# Reading the interface of a HypA minibinder

The surface this binder covers on HypA runs from a helix, across exposed strands, to loops rich in tyrosine. The target is the hydrogenase maturation factor from Gammaproteobacteria, and the sequence may represent one domain of it.

Target: MHEWSLAERVRCIVLEEASGNALSSIRKVTLEVGALSCVEPGVLQFAIEKNLEDSIAADADIRIRTRMGKLKCYHCGKVFEAEDMYQACAYCNQYGFTIIDGKDMLVTGIEGV

Starting 71-residue minibinder: QNNSNLFSEEMEIKAFIIMLEAGIKKLREKGGDSKKFEKQLKAYKKEPKKFSEKRKKKLMDKLNKAIKKAQ

Predicted complex (target, then binder):
Amino acid sequence: MHEWSLAERVRCIVLEEASGNALSSIRKVTLEVGALSCVEPGVLQFAIEKNLEDSIAADADIRIRTRMGKLKCYHCGKVFEAEDMYQACAYCNQYGFTIIDGKDMLVTGIEGV
Amino acid sequence: QNNSNLFSEEMEIKAFIIMLEAGIKKLREKGGDSKKFEKQLKAYKKEPKKFSEKRKKKLMDKLNKAIKKAQ
Repeated sequence: MHEWSLAERVRCIVLEEASGNALSSIRKVTLEVGALSCVEPGVLQFAIEKNLEDSIAADADIRIRTRMGKLKCYHCGKVFEAEDMYQACAYCNQYGFTIIDGKDMLVTGIEGV
Repeated sequence: QNNSNLFSEEMEIKAFIIMLEAGIKKLREKGGDSKKFEKQLKAYKKEPKKFSEKRKKKLMDKLNKAIKKAQ
């Protein structure tokens, strides 16, 4: 399940940042997930919580926010904001897009002491 | 703020699968023959590395042509 793979990467990032900043505990971790990443936020949150339960982030509040993606049509080249890829292009009614933005997950905040 | 990119190649593969599936579904809804596209979808799922960006674009172009002809 790819949410577990992402959660493992989040763990590495969170603990590396904590070590680099000499934090002894982590209260909050904030993530942004692109709408075109095909990630289920609830599943990801659970996976992150389980992955961190044996660490200084065991009790951290995990916050996930979704942001819009951007698609570029293969055919007409128009760029538009999108929440998914199941649609035809609104301009030329053809399928197939380049993902310009919104396929990534980013750790955007880590708070602790 | 920590701006770490957690992208994986898995997302690129999944995105193309979704785009192919959407077009195939539309072709079926219009009564078109989707068999060769379904075969290509299966091949992509098995060996995505064998599909260059040019090959993916050509496949989508063919699928769009088939959708346009179906009625």

Every structure and every effect on binding here comes from a computer's assessment of a predicted interface, and none is measured. The binder meets HypA with its N-terminal loop and its first and third helices. In each round, a script makes paired swaps in the running best. Swapped positions always belong to the binder, and the residues they touch belong to the target.

## The tyrosine patch and the N-terminal loop

Q: Round 1 swaps F to W at position 7, where the loop touches target K103, and M to F at position 60, where the third helix meets Y74, Y95 and G96. What happens?

A: The design ranks higher, and both swaps carry forward. Binder W7 adds S37 to the K103 contact, while F60 keeps methionine's partners. A broader ring in the loop and an aromatic among tyrosines are both plausible gains.

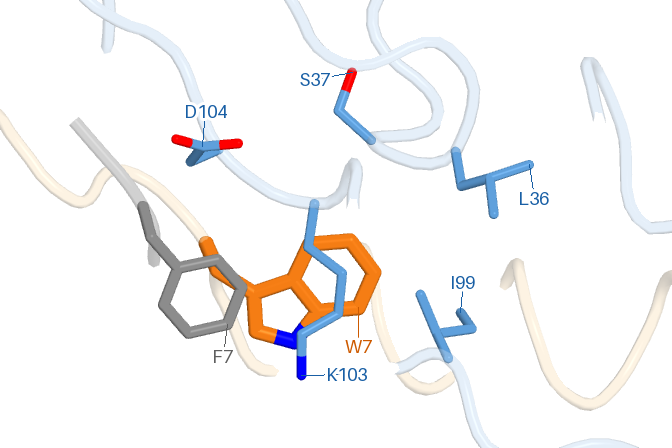
F to W at position 7 near target S37, I99 and K103, with the old side chain gray, the new one orange and target residues blue. Dashes in these pictures mark polar contacts in a single prediction; the description keeps to bonds found in a majority of the models.

Q: Round 2 tries K to D at position 26, against target Y95, and F to I at position 60, against Y74, Y95 and G96. How does it fare?

A: It ranks far lower. Binder D26 hydrogen-bonds to Y95, but I60 reaches only Y74. The branched side chain probably cannot cover the patch as the ring does.

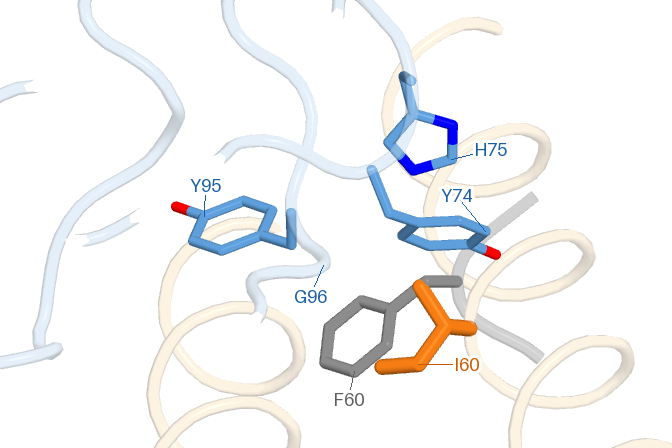
F to I at position 60, with target Y74, Y95 and G96.

Q: Round 3 brings G to P at position 23, which grazes target Y95, and F to P at position 60, on the tyrosine patch. What follows?

A: The ranking drops. Binder P23 meets Y95, but P60 loses it, and A15 and M19 both lose target M85. Proline lacks a backbone NH, so it may strain either helix.

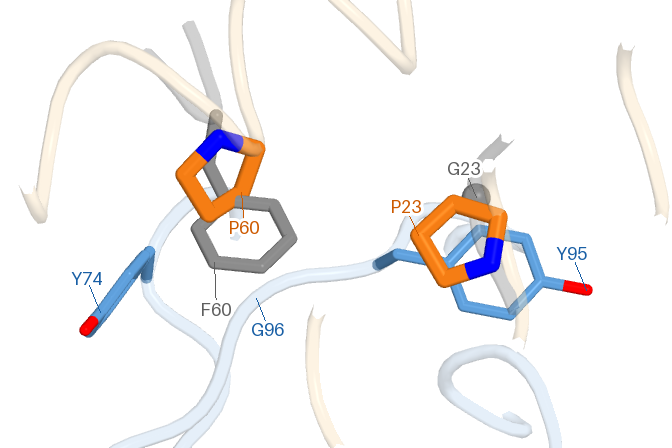
F to P at position 60 and G to P at position 23, with target Y74, Y95 and G96.

Q: Round 4 makes S to I at position 4, which brushes target I13, M105 and L106, and G to A at position 23, beside Y95. Does the ranking move?

A: It holds level, and neither swap is kept. Binder I4 rests on I13 and A23 on Y95, additions that may be too small to matter here.

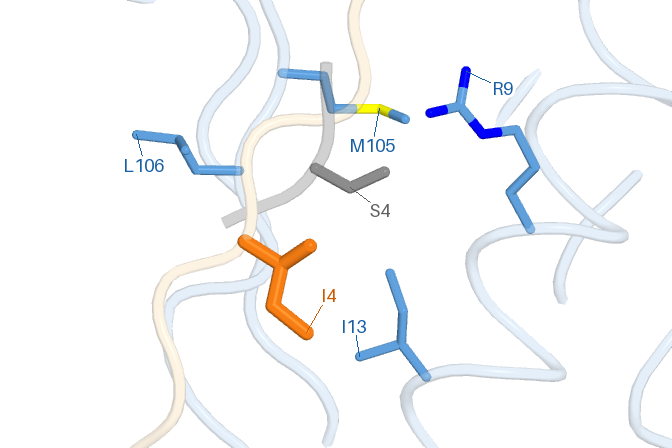
S to I at position 4, with target R9, I13, M105 and L106.

Q: In round 5, N to D at position 2 replaces a residue that touches target I13 and hydrogen-bonds to E17, while I to E at position 18 replaces one against M85 and Y86. The result?

A: This design ranks lower. Binder D2 gives up both partners and only skims R9, perhaps repelled by E17. Binder E18 keeps its neighbours but brings charge to a greasy spot.

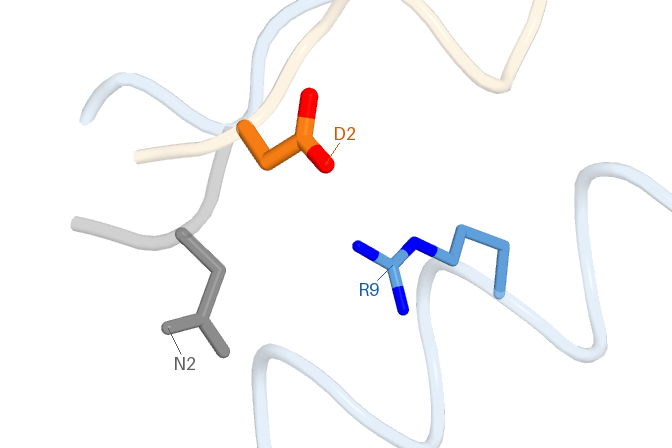
N to D at position 2 near target R9, with the old binder laid onto the new pose.

Q: Round 6 pairs E to Q at position 10, hydrogen-bonded to the backbone of target H2, with F to S at position 60, on the tyrosines. Where does it land?

A: Far lower, with a placement too uncertain for contacts to be read. Trading a large ring for a small polar group is a likely cause, though the other swap may contribute.

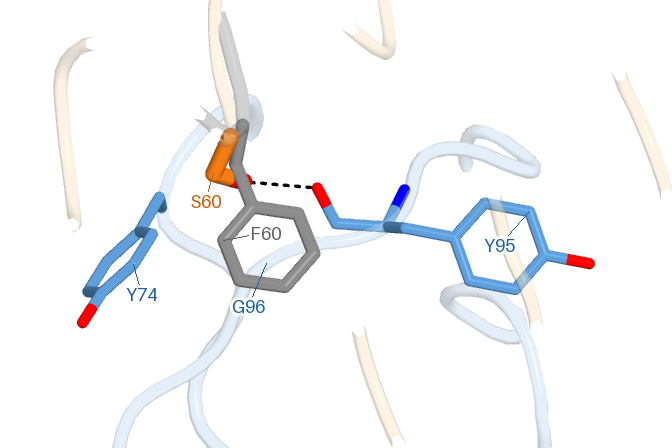
F to S at position 60, with target Y74, Y95 and G96.

Q: Round 7 tries L to Q at position 6, which touches the target's L6, R9 and M105, and K to M at position 14, against C38. What changes?

A: The ranking is essentially unchanged, and the running best stays. Binder Q6 finds no lasting partner, while M14 retains C38. The leucine's contacts seem dispensable, unless methionine offsets their loss.

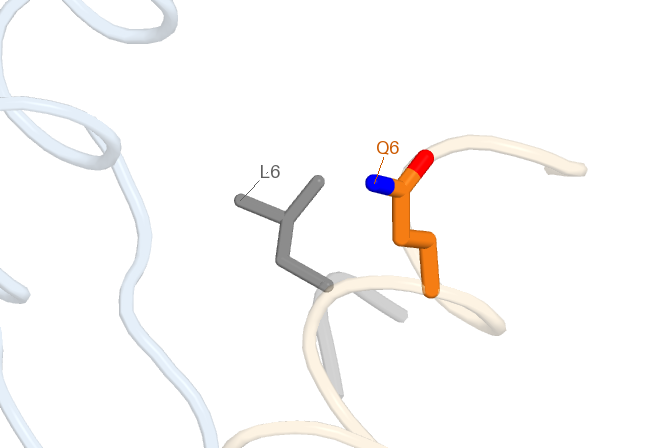
L to Q at position 6, with the old binder laid onto the new pose and no target residue near enough to draw.

## The first and third helices

Q: Round 8 swaps I to K at position 18, against target M85 and Y86, and F to L at position 60, against Y74, Y95 and G96. How do they do?

A: Together they rank far lower. Binder K18 touches C38 and hydrogen-bonds to Y86 but leaves M85, and L60 misses Y95. Both changes probably thin the hydrophobic contact.

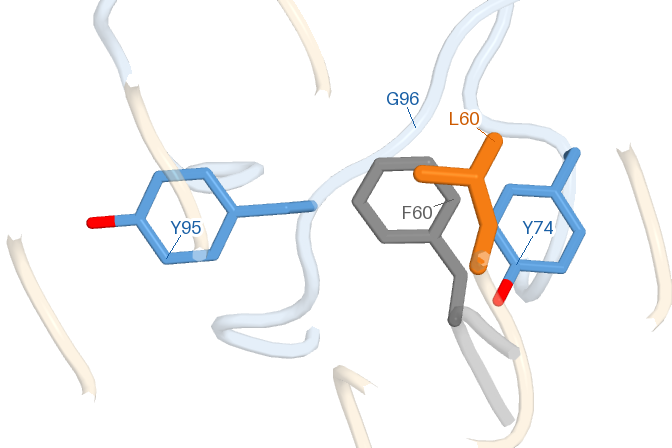
F to L at position 60, with target Y74, Y95 and G96.

Q: Round 9 combines L to E at position 6, against the target's L6, R9 and M105, with N to M at position 64, which touches Q94 and hydrogen-bonds to the Y95 backbone. What comes of it?

A: The design ranks far lower, and no reliable binding arrangement emerges. Methionine cannot replace the amide's hydrogen bond, which may be the trouble, as may the new charge in the loop.

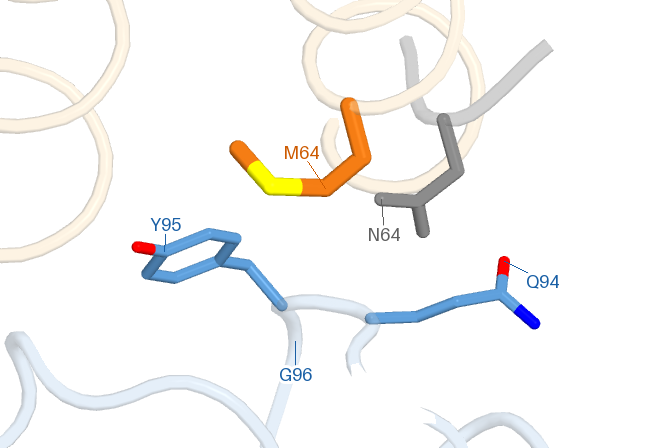
N to M at position 64, with target Q94, Y95 and G96.

Q: Round 10 makes M to F at position 19, against target M85 and F97, and E to D at position 21, just within reach of Y86. Any difference?

A: It ranks alongside the running best and is not kept. Binder F19 adds L71 and I99, while A15 loses M85 and D21 has no regular partner. The site appears to accept a ring without rewarding it.

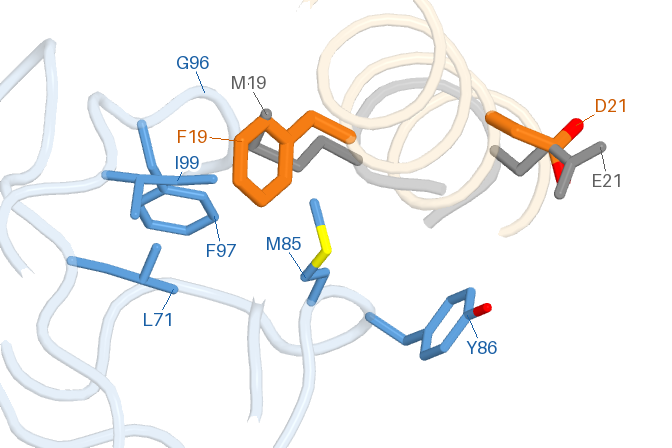
M to F at position 19 and E to D at position 21, with target L71, M85, Y86, F97 and I99.

Q: Round 11 tries M to Q at position 19, against target M85 and F97, with F to I at position 60, on the tyrosine patch. How does this pair rank?

A: Lower. Binder Q19 trades packing against F97 for a hydrogen bond to its backbone, I60 misses Y95, and K57 loses Y74. The polar bond apparently fails to repay the lost packing.

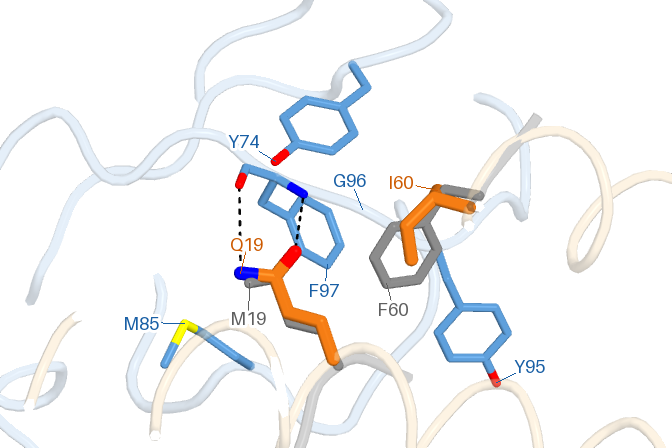
M to Q at position 19 and F to I at position 60, with target Y74, M85, Y95 and F97.

Q: Round 12 brings L to H at position 6, against the target's L6, R9 and M105, and K to P at position 26, against Y95. What is the outcome?

A: The pair ranks higher and joins the running best. Binder H6 only brushes the target's H2 and L6, P26 keeps Y95, and M19 gains I99. Proline's ring may suit the tyrosine, but the contacts do little to explain the gain.

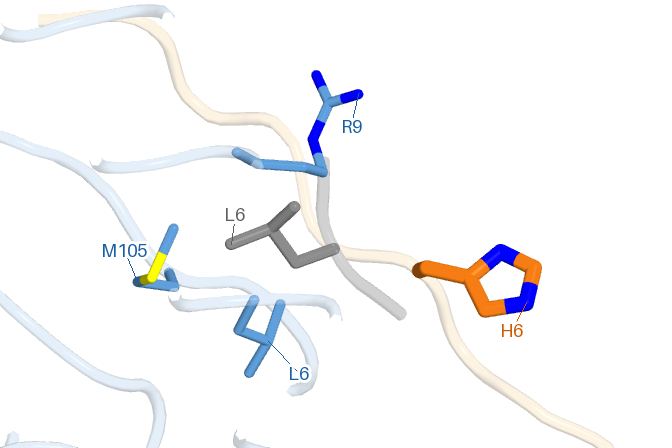
L to H at position 6, with target L6, R9 and M105.

Q: Round 13 swaps M to V at position 19, against target M85, F97 and I99, and E to Y at position 53, which grazes Y74. What happens?

A: The ranking falls a long way, and the binder settles differently. Binder Y53 lies against Y74, but V19 exchanges I99 for G96 and F60 loses Y95. Valine may be too short, or the new tyrosine may disturb the patch.

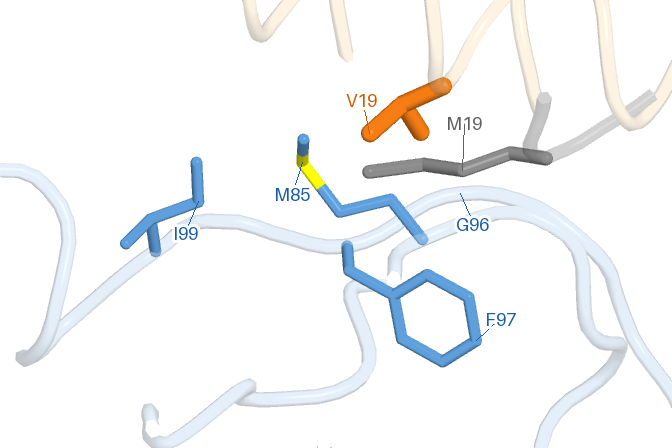
M to V at position 19, with target M85, G96, F97 and I99.

## Around target S37 and C38

Q: Round 14 makes M to F at position 11, against target H2 and C38, and K to N at position 57, against Y74. How does it compare?

A: It ranks lower. Binder F11 keeps C38 and trades H2 for S37, I99 and K103. Binder N57 retains Y74, but F60 loses it. The new ring may crowd the space that binder W7 uses.

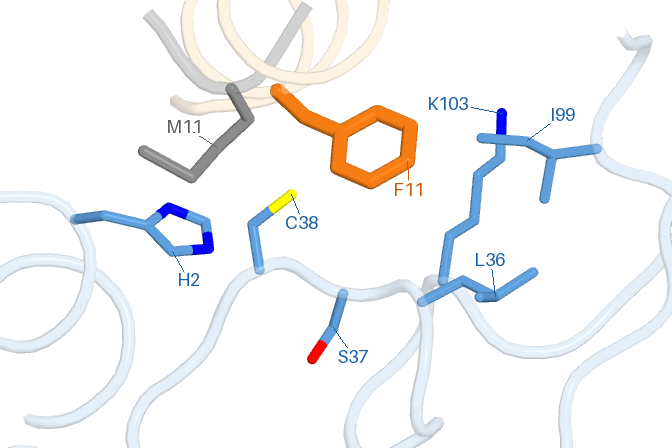
M to F at position 11, with target H2, S37, C38, I99 and K103.

Q: Round 15 pairs M to P at position 11, against target H2 and C38, with A to Q at position 15, against M85. And the result?

A: A lower ranking, with the binder repositioned. Binder P11 touches only S37. Binder Q15 adds C38, I99 and a hydrogen bond to the L36 backbone, while M19 loses I99. Extra bulk or a distorted helix could be responsible.

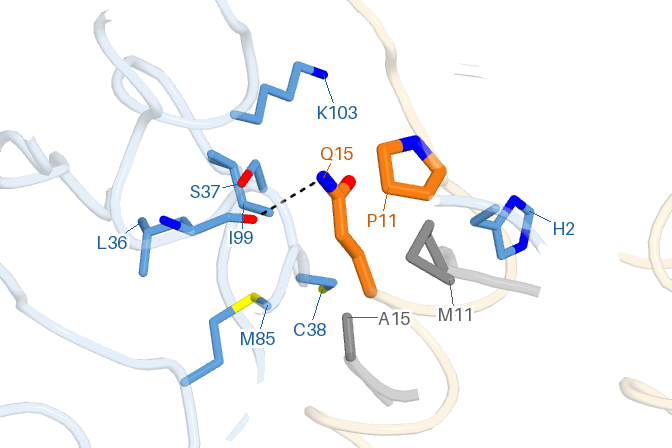
A to Q at position 15 and M to P at position 11, with target L36, S37, C38, M85 and I99.

## The strand around target M105

Q: Round 16 tries S to I at position 4, where serine now hydrogen-bonds to target R9 and pairs backbones with M105, plus K to R at position 56, which has no consistent partner. Where does it rank?

A: Higher, and both swaps carry forward. Binder I4 keeps the backbone pairing and nestles among R9, V10, I13 and M105, while R56 remains unengaged. Isoleucine is the likelier contributor, though it is not tested alone. Unlike in round 4, it enters a loop already paired with the strand, which may position it better.

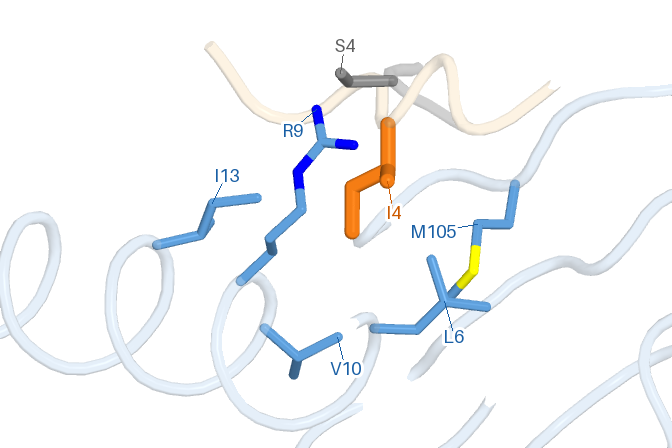
S to I at position 4, with target R9, V10, I13 and M105.

Q: Round 17 restores two starting residues: W to F at position 7, against target S37, C38, I99 and K103, and P to K at position 26, against Y95. What follows?

A: The design ranks lower. Binder F7 retains only K103, K26 still meets Y95, and M19 loses I99. Tryptophan's wider reach probably matters, though the proline may too.

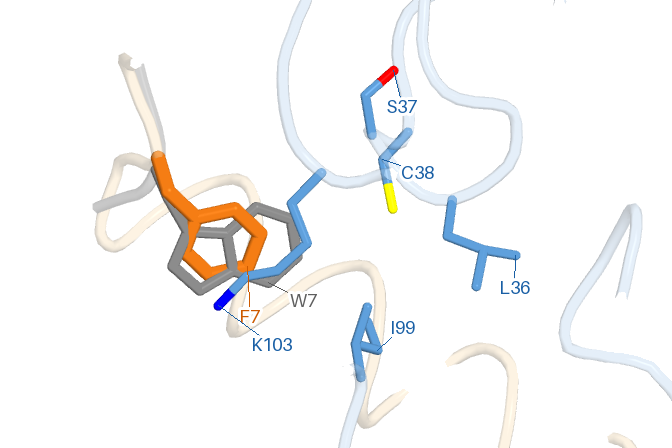
W to F at position 7, with target S37, C38, I99 and K103.

Q: Round 18 swaps I to M at position 4, among target R9, V10, I13 and M105, and N to E at position 64, which touches Q94 and bonds to the Y95 backbone. How does it fare?

A: It ranks far lower. Binder M4 preserves isoleucine's contacts, whereas E64 keeps Q94 but loses the hydrogen bond. As in round 9, suspicion falls on removing the amide, a hydrogen-bond donor that glutamate lacks.

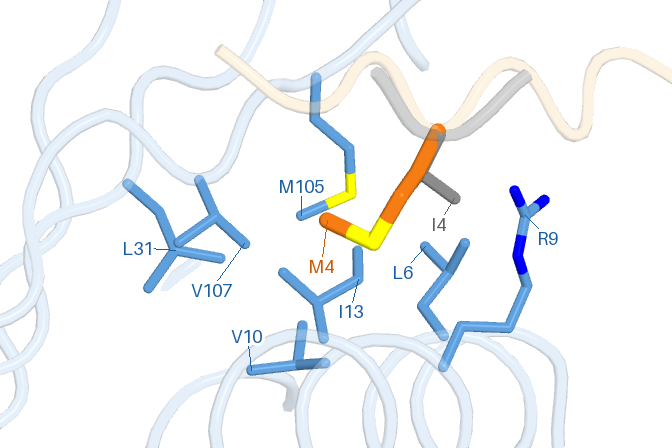
I to M at position 4, with target R9, V10, I13 and M105.

## The whole interface

The best design comes from round 16. It carries I4, H6, W7, P26, R56 and F60, ranks far higher than the start and has a confidently predicted interface.

Final sequence: QNNINHWSEEMEIKAFIIMLEAGIKPLREKGGDSKKFEKQLKAYKKEPKKFSEKRRKKLFDKLNKAIKKAQ

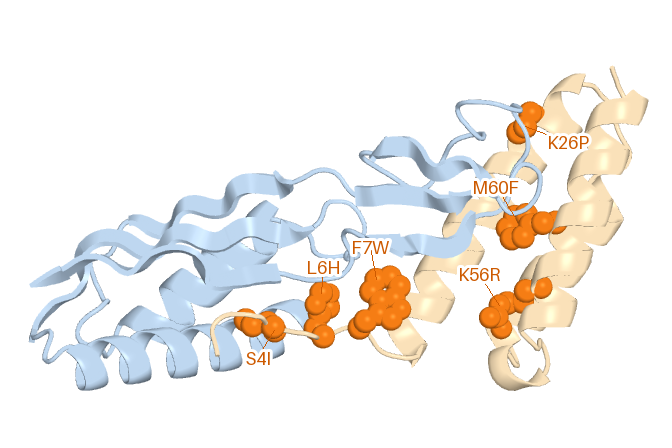
The final complex, with the target pale blue, the binder pale orange and side chains that differ from the start as orange spheres.

Since swaps come in pairs, each preference is an inference. In the binder's loop, the predictions favor backbone pairing with target M105 and V107, a hydrophobic residue at position 4 beside V10 and I13, and tryptophan at 7 spanning S37, C38, I99 and K103. Position 6 seems more flexible, and its histidine ends up hydrogen-bonded to the target's S37 backbone.

Along the first helix, they favor methionine at 11, a small residue at 15, and sizeable hydrophobic side chains at 18 and 19 over target M85, Y86 and F97. Proline is accepted at 26. On the third helix, they favor phenylalanine at 60 across target Y74, Y95 and G96, and asparagine at 64 to bond with the Y95 backbone.

The predictions argue against shrinking position 60, removing the amide at 64, charging 18, shortening 19 or making it polar, and placing proline at 11, 23 or 60. On this surface, a new side-chain hydrogen bond is not expected to make up for lost hydrophobic packing.